Designing a minibinder against a DUF3969 family protein

How does a small helical protein cover a surface that is partly oily and partly charged? That is the problem posed by this site on a DUF3969 family protein from Bacillota. Its helices, strands and loops present leucine, isoleucine and aromatic side chains alongside glutamate and lysine. Burying nonpolar surface is generally favorable, but a polar group taken out of water needs a new partner.

The target sequence is: MKLIIEIDNDTYLQSYLSILSIGVLECLEKKLISYDDAMNILYFPGIIDKFEEIFPDLGNALHLGTELEDVAELIPEKLAQSICEIRKLNSKSIKFDASKKQHVFYKLI

The starting binder, 91 residues long, is: MTTEEAEELKEEFKEKYPEVFDTPPGRLARVGLAGAVNAFKELREQGSSSSDAIDAIVNLLELAYLVFKERFDEETTKALKAYIDALRKRA

The two are predicted to dock like this:
Amino acid sequence: MKLIIEIDNDTYLQSYLSILSIGVLECLEKKLISYDDAMNILYFPGIIDKFEEIFPDLGNALHLGTELEDVAELIPEKLAQSICEIRKLNSKSIKFDASKKQHVFYKLI
Amino acid sequence: MTTEEAEELKEEFKEKYPEVFDTPPGRLARVGLAGAVNAFKELREQGSSSSDAIDAIVNLLELAYLVFKERFDEETTKALKAYIDALRKRA
Repeated sequence: MKLIIEIDNDTYLQSYLSILSIGVLECLEKKLISYDDAMNILYFPGIIDKFEEIFPDLGNALHLGTELEDVAELIPEKLAQSICEIRKLNSKSIKFDASKKQHVFYKLI
Repeated sequence: MTTEEAEELKEEFKEKYPEVFDTPPGRLARVGLAGAVNAFKELREQGSSSSDAIDAIVNLLELAYLVFKERFDEETTKALKAYIDALRKRA
């Protein structure tokens, strides 16, 4: 099964990914996904530099997200703080233009 | 659908269908559902009723519906669809 997601609006993309990141954090906290899953879903380094340029709060949240496994292994007493900071950044990043129509398109093959 | 009903649906997914989340689309959809429920709850607590945030929440619920509709029992599928429809009417 292959899923393709197309999003053609930057403001919508920022909010969509910010909400997805909140979901990643909850699933990590409840041990429903691994840190590898989180990195494969959203916290992958290949696009973070671009996001930091365009969407500073989201990009910073994604950057911190890539560090969560290391924090959990090396400084576990700081893990809750890191998750809290990412959650704050994601909440700030939820922004929509009320006049916009749906900009998300799904294709399941 | 109320905030309480949305939270119950999220808990139901976590408990009833753990094996569905073992695929990349399944994990994404579960994560999307968790994000949608938490974002809606946070916006309600802030007193926001912005249709913008509701639209993105609806689209993440639609992702979960698309991925899981043939794997959920009929009752769960109807509940998710009803929740999506209710949120769209509020937007």

All structures and binding outcomes here are computed predictions, not laboratory measurements.

At the start, the binder works mainly through helices 3 and 4. On helix 3, V31 rests against target L20, G23, V24, C27 and I33, while on helix 4, L60 lies against target Y16 and I19. Each candidate makes one or more swaps in the working design, meaning the best binder so far, and is compared with it. Residues belong to the binder unless marked as the target's.

1. Problem: Does swapping L to K at position 60 leave predicted binding better or worse? Solution: Far worse, so the starting binder remains the working design. L60 covers target Y16 and I19, whereas the lysine version finds no reliable placement on the target. A likely reason is that this nonpolar patch offers a charged amino group little compensation for leaving water.

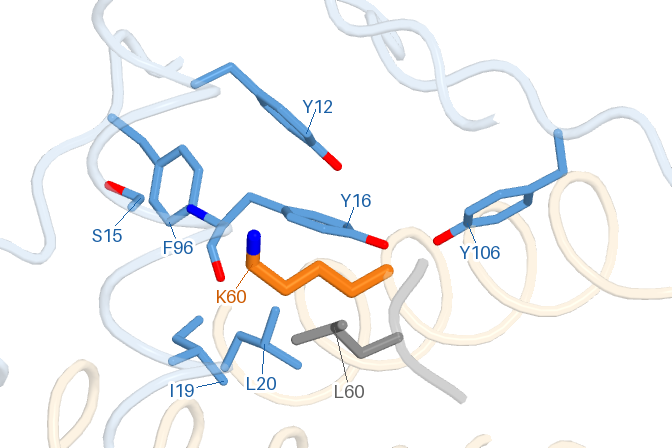
L to K at position 60, overlaid on the earlier pose near target Y16 and I19, with the old side chain gray, the new one orange and target residues blue. Only one of the repeated predictions is pictured each time, with dashes for its possible hydrogen bonds; the description keeps to bonds found in a majority of the models.

2. Problem: Does S to V at position 48 give better predicted affinity? Solution: Yes, far better, and this becomes the working design. The loop serine has no lasting contact, but valine reaches the ring of target F96, plausibly shielding it from water. Nearby, L43 meets target I94, and D52 forms a salt bridge with target K100, although D55 and N59 each give up a hydrogen bond to target Y12.

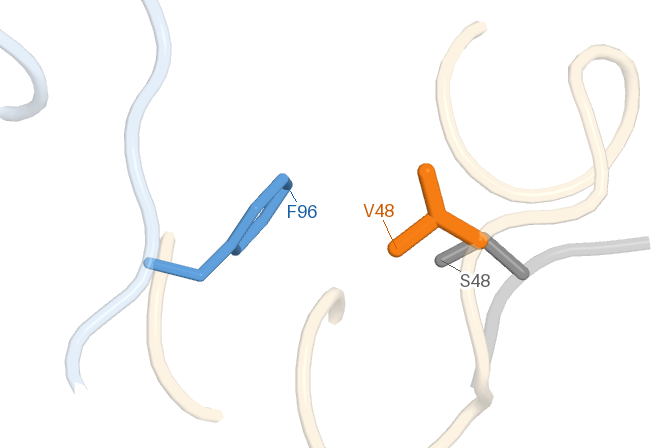
S to V at position 48, beside target F96.

3. Problem: What happens to affinity with P to W at position 25, V to F at 48 and A to I at 56? Solution: It is predicted to fall sharply, and the swaps are dropped. Beforehand, P25 sits against target M1 and L3, V48 meets target F96, and A56 grazes target I19, I94 and F96. Afterward, no convincing complex forms. Every swap adds bulk, so crowding is plausible, but none can be singled out.

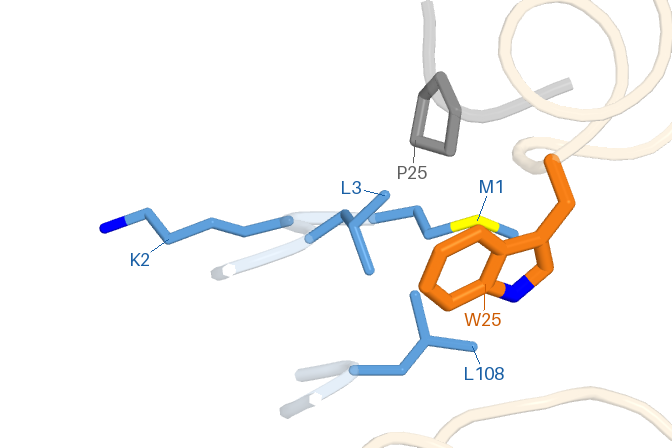
P to W at position 25, overlaid on the earlier pose near target M1 and L3.

4. Problem: Rate R to Y at position 30, A to G at 39 and A to H at 64: does the set help, hurt or make no difference? Solution: It helps predicted binding, and all three join V48 in the working design. On helix 3, R30 only brushes target L32, whereas tyrosine lies against both C27 and L32 of the target. Glycine gives up A39's packing on target I19 for a light touch. On helix 4, histidine replaces an alanine with no stable partner, both packing against target Y16 and hydrogen bonding to it. The binder shifts, gaining a salt bridge from K10 to target E26 and losing one from R27 to target D37. The new ring contacts may explain the gain, but the credit belongs to the set.

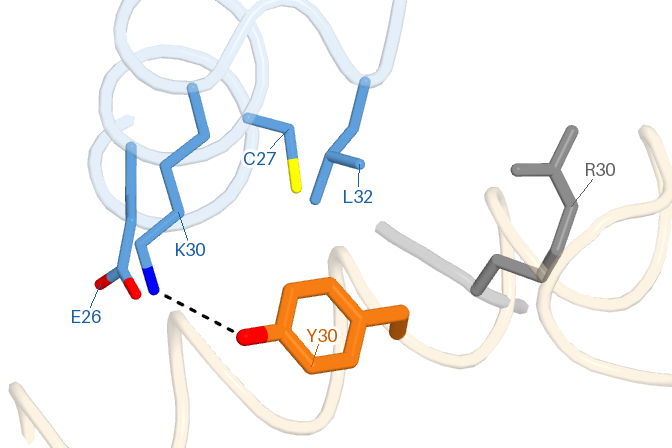
R to Y at position 30, with target E26, C27, K30 and L32.

5. Problem: Is binding better or worse with L to G at position 28, H to L at 64 and R to Y at 71? Solution: Far worse in the prediction, so the working design stands. L28 normally touches target I41, while H64 hydrogen bonds to target Y16 and R71 to the backbone of target N40. The candidate has no dependable bound arrangement. Glycine removes a packing side chain and leucine lacks histidine's polar atoms, so several losses may add up.

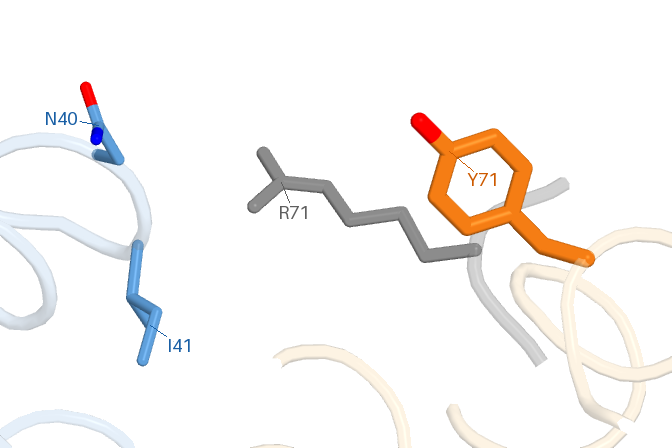
R to Y at position 71, overlaid on the earlier pose near target N40 and I41.

6. Problem: Does L to I at position 60 improve affinity? Solution: No, predicted affinity is about equal, and leucine stays. Isoleucine keeps the contacts with target Y12, Y16 and I19, losing the one with target S15. Set beside the lysine result, this suggests that nonpolar character matters more here than exactly where the side chain branches.

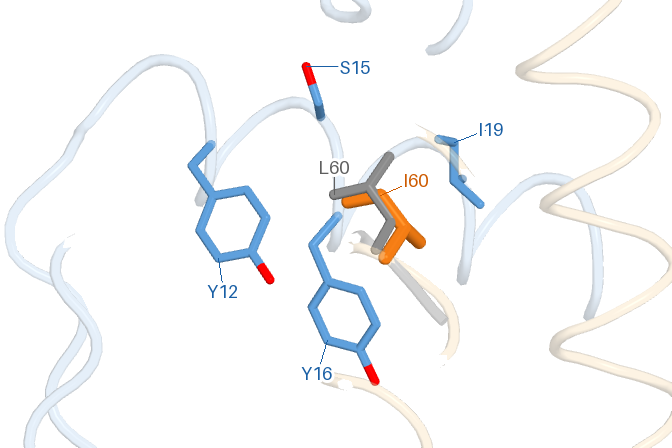
L to I at position 60, among target Y12, S15, Y16 and I19.

7. Problem: What does N to R at position 59 do to affinity? Solution: It leaves computed affinity about the same and is not kept. This helix 4 position retains its backbone hydrogen bond with target Y12, and arginine also reaches the backbone of target S99 and K101. The extra hydrogen bonds may only repay the cost of displacing water and holding a flexible side chain still.

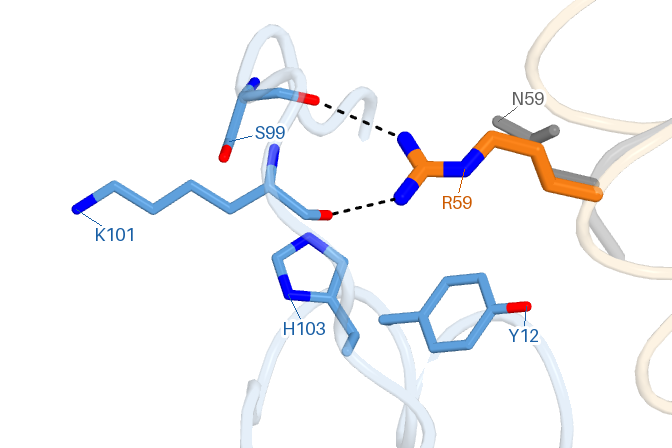
N to R at position 59, with target Y12, S99 and K101.

8. Problem: Is N to E at position 38 helpful, harmful or neutral? Solution: Neutral for predicted binding, so asparagine remains. Both side chains lean from helix 3 onto target I22, but glutamate lacks asparagine's hydrogen bond to target E26, and V31 loses touch with target I33. One might expect a penalty for putting an acid near another acid, and the contacts do not explain why none appears.

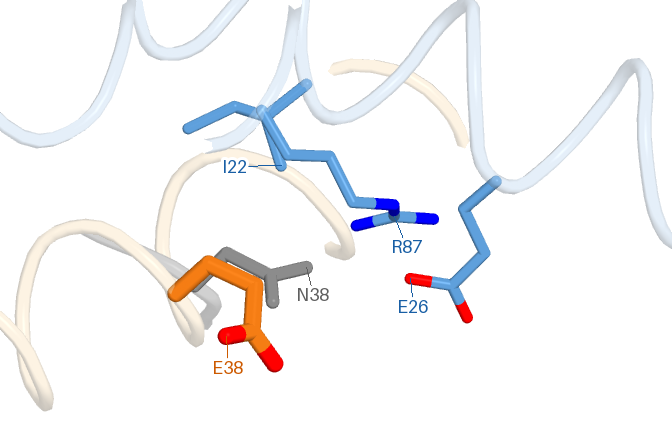
N to E at position 38, near target I22, E26 and R87.

9. Problem: Does H to M at position 64 leave the binder holding the target better or worse? Solution: Modelled binding is far worse, and histidine stays. Histidine both packs against and hydrogen bonds to target Y16, while methionine only skims it. Along the same helix, N59 loses its bond with target Y12 and L60 loses target S15, although R27 regains its salt bridge to target D37. This lone swap suggests that the polar ring helps hold helix 4 in place.

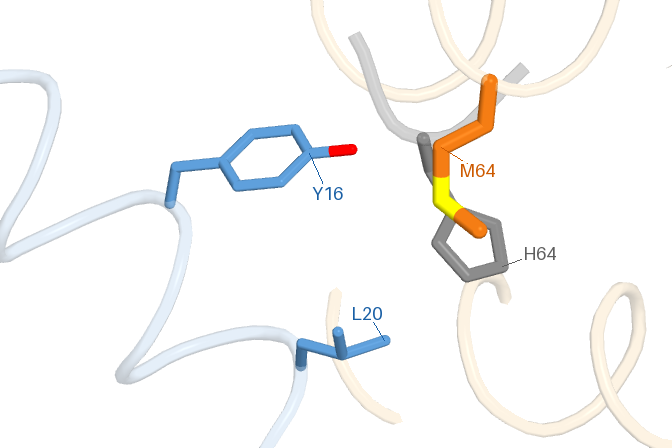
H to M at position 64, beside target Y16 and L20.

10. Problem: Do D to E at position 52, N to D at 59 and L to A at 63 give better affinity? Solution: No, it is predicted to be about equal, and none is carried forward. On helix 4, E52 still meets target F96, and D59 preserves the backbone hydrogen bond with target Y12. Alanine at 63 loses target I7 but still touches target Y12 and Y16. Leucine's full reach therefore seems dispensable, at least in this combination.

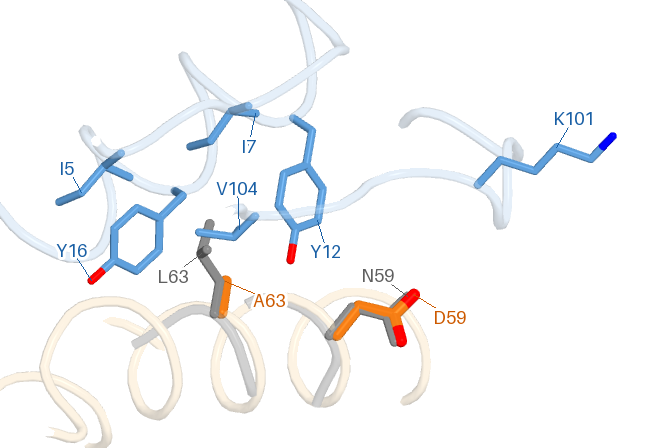
L to A at position 63 and N to D at 59, near target I7, Y12 and Y16.

11. Problem: How does affinity respond to R to F at position 27, Y to G at 30 and D to V at 52? Solution: Predicted affinity drops steeply, so the working design is unchanged. R27 and Y30 both cover target L32, Y30 also meets target C27, and D52 touches target F96. With the swaps, the binder cannot be placed with confidence. Trading tyrosine for glycine could cost both packing and helix stability, though the other swaps may contribute.

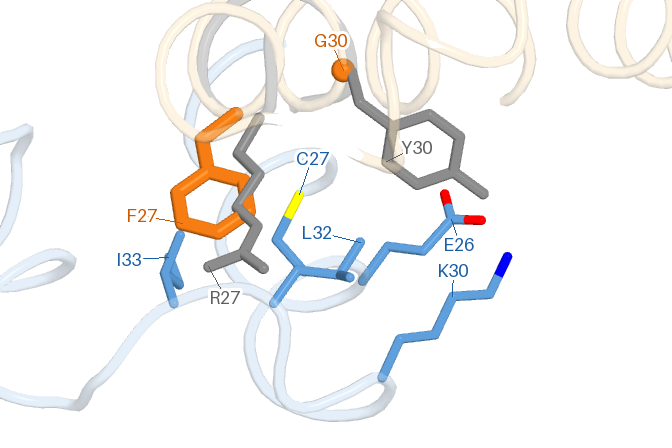
R to F at position 27 and Y to G at 30, near target C27, L32 and I33.

12. Problem: Rate L to W at position 63, H to I at 64 and R to W at 71: helpful, harmful or neutral? Solution: Very harmful to predicted binding, and the set is discarded. Tryptophan at 63 keeps target Y16 but loses target I7 and Y12. Isoleucine at 64 gives up the hydrogen bond to target Y16 and merely brushes target L20, while position 71 lets go of the backbone of target N40. The loss of H64 is a reasonable suspect, given candidate 9, but it is not isolated here.

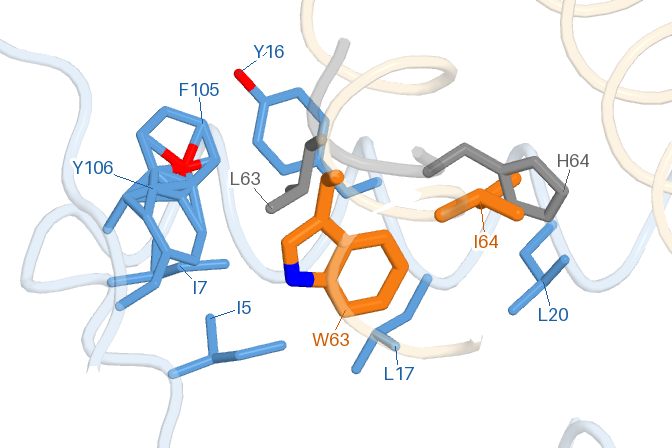
L to W at position 63 and H to I at 64, near target I7, Y16 and L20.

13. Problem: With R to M at position 27, A to N at 34 and L to I at 63, is the candidate expected to hold the target more or less tightly than the working design? Solution: Far less tightly, as computed, and none of the swaps is kept. In the working design, R27 touches target L32, A34 meets target E26, and L63 spans target I7, Y12 and Y16. The candidate settles into no clear binding position, so its contacts cannot tell us which swap is responsible.

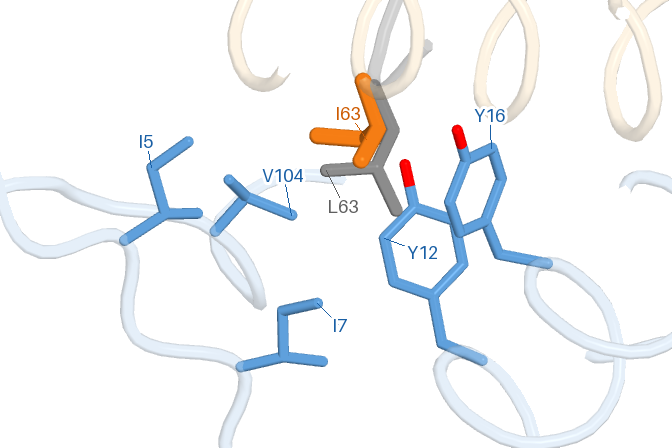
L to I at position 63, overlaid on the earlier pose near target I7, Y12 and Y16.

14. Problem: Does A to Y at position 34 give better affinity than the working design has? Solution: No, predicted affinity is poorer, and alanine stays. From helix 3, alanine touches target E26, and tyrosine extends that contact to target C27 and K30. However, K10 on helix 1 loses its salt bridge to target E26, and nearby like-charge pairings between binder and target also disappear. The ring may be holding helix 1 away, at a cost its added packing does not cover.

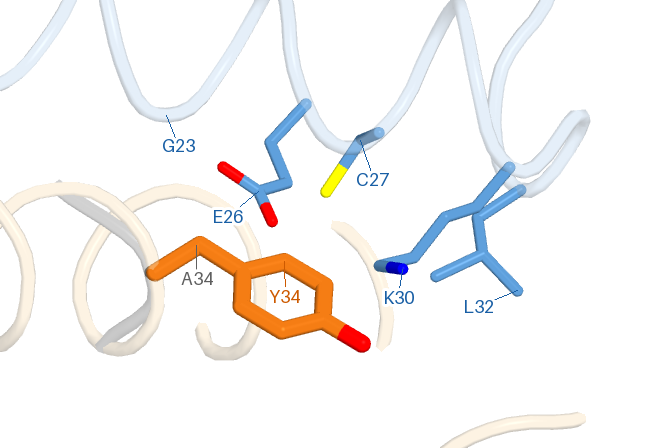
A to Y at position 34, with target E26, C27 and K30.

15. Problem: What do A to G at position 34, Q to A at 46 and L to V at 63 do to affinity? Solution: They greatly reduce it in the prediction and are set aside. Each shortens a side chain in use: A34 on target E26, Q46 hydrogen bonded to the backbone of target I94, and L63 on target I7, Y12 and Y16. No trustworthy complex remains. Glycine and valine also favor helices less than the residues they replace, so both contact and helix stability may suffer.

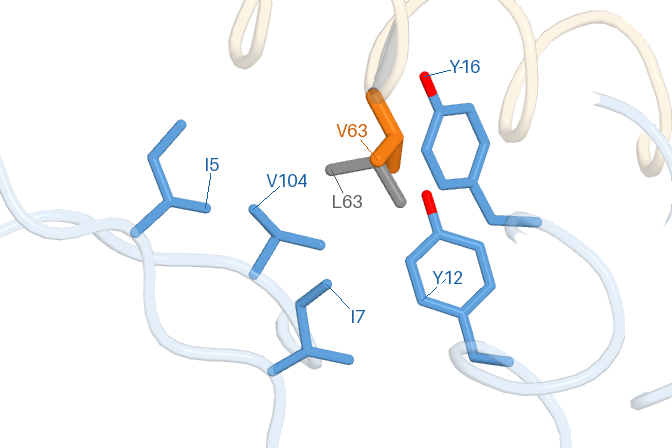
L to V at position 63, overlaid on the earlier pose near target I7, Y12 and Y16.

16. Problem: Taken together, do A to F at position 56, N to D at 59 and A to V at 79 help, hurt or neither? Solution: Neither, since modelled binding is about equal, and the working design stands. On helix 4, A56 hardly reaches target F96, whereas phenylalanine lies against target S15, K95 and F96. D59 keeps the backbone bond with target Y12 and adds packing there. Position 79 on helix 5 has no lasting target contact either way, and V31 loses target I33. The contacts do not show why the added packing brings no gain.

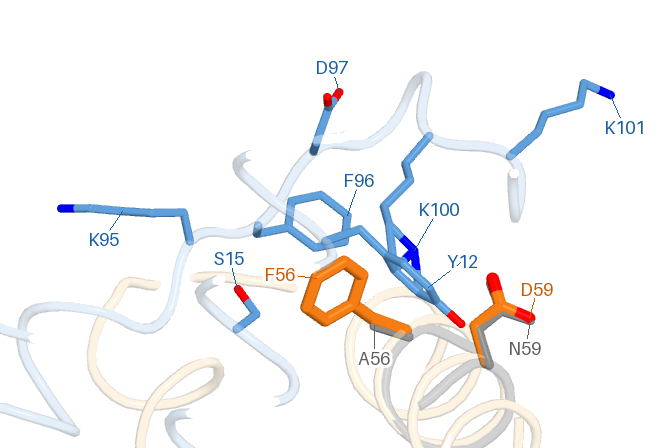
A to F at position 56 and N to D at 59, near target Y12, S15, K95 and F96.

17. Problem: Is binding better or worse after N to D at position 38, G to L at 39 and L to F at 63? Solution: It is predicted to be far worse, so the swaps are dropped. In the working design, N38 hydrogen bonds to target E26, G39 grazes target I19 and I94, and L63 covers target I7, Y12 and Y16. With the swaps, the binder's placement is uncertain. Leucine may not fit where glycine sits so near the target, but its effect cannot be separated from the others.

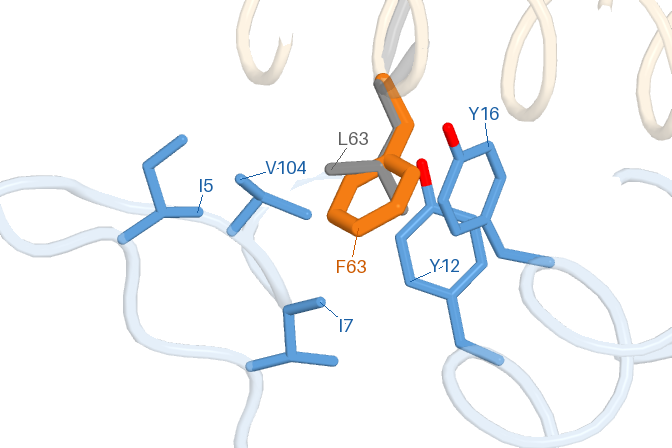
L to F at position 63, overlaid on the earlier pose near target I7, Y12 and Y16.

18. Problem: Does G to R at position 35 improve affinity? Solution: No, predicted affinity is far poorer, and glycine stays. G35 on helix 3 lightly touches target I19 and G23. With arginine, the binder sits differently, and R35 forms salt bridges with target D70 and E73 while resting on target L74. The original arrangement probably has no room for a long, charged side chain, and the new salt bridges do not appear to make up for leaving it.

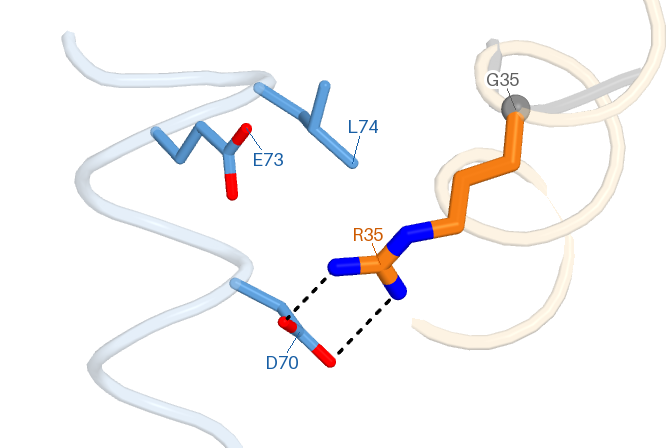
G to R at position 35, with the old binder overlaid on the new pose near target D70, E73 and L74.

19. Problem: Rate N to W at position 59: does it help, hurt or change nothing? Solution: It hurts predicted binding badly, so asparagine stays. Tryptophan spreads over target Y12, Y16 and V104 but loses the backbone hydrogen bond with target Y12. L60 also loses target Y12 and S15, and A34 loses target E26, despite gains elsewhere such as R27's salt bridge to target D37. Since arginine and aspartate are tolerated here, the likely trouble is a broad, rigid ring displacing its neighbors.

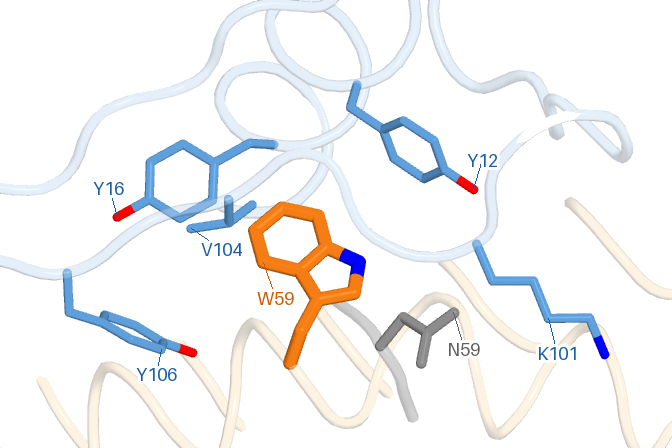
N to W at position 59, among target Y12, Y16 and V104.

The best design overall is candidate 4, which carries S to V at position 48, R to Y at 30, A to G at 39 and A to H at 64. It is predicted to bind far better than the starting binder, and its interface is modelled with confidence.

Its sequence is: MTTEEAEELKEEFKEKYPEVFDTPPGRLAYVGLAGAVNGFKELREQGVSSSDAIDAIVNLLELHYLVFKERFDEETTKALKAYIDALRKRA

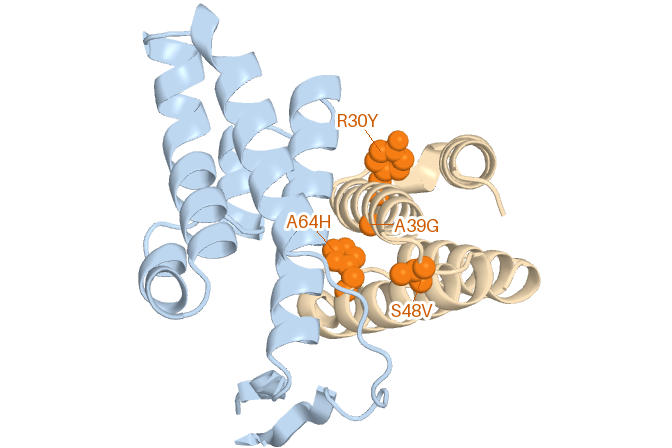
The whole final complex, with the target pale blue, the binder pale orange and the side chains that differ from the start shown as orange spheres.

What, then, does this target want from a binder? The predictions favor nonpolar coverage supported by well-placed hydrogen bonds. The clearest evidence comes from single swaps: valine rather than serine at loop position 48 against target F96, leucine or isoleucine at 60 against target Y12, Y16 and I19, and histidine at 64 to pack against and hydrogen bond with target Y16. Around these, the best model places Y30 and V31 over target C27 and its neighbors, L43 on target I94 and F96, and F68 on target L20 and I41, while Q46 and R71 bond to the target's backbone. Their individual contributions are not isolated.

The predictions also favor small residues where helix 3 approaches the target: alanine at 34, glycine at 35 and, less certainly, glycine at 39. Positions 38, 52, 56, 59 and 63 accept some changes without a clear gain. The predictions argue against a lysine at 60, an arginine at 35, large rings at 34 or 59, and purely nonpolar replacements for H64. On this surface, added contacts are a poor guide to predicted affinity when they come at the expense of those already in place.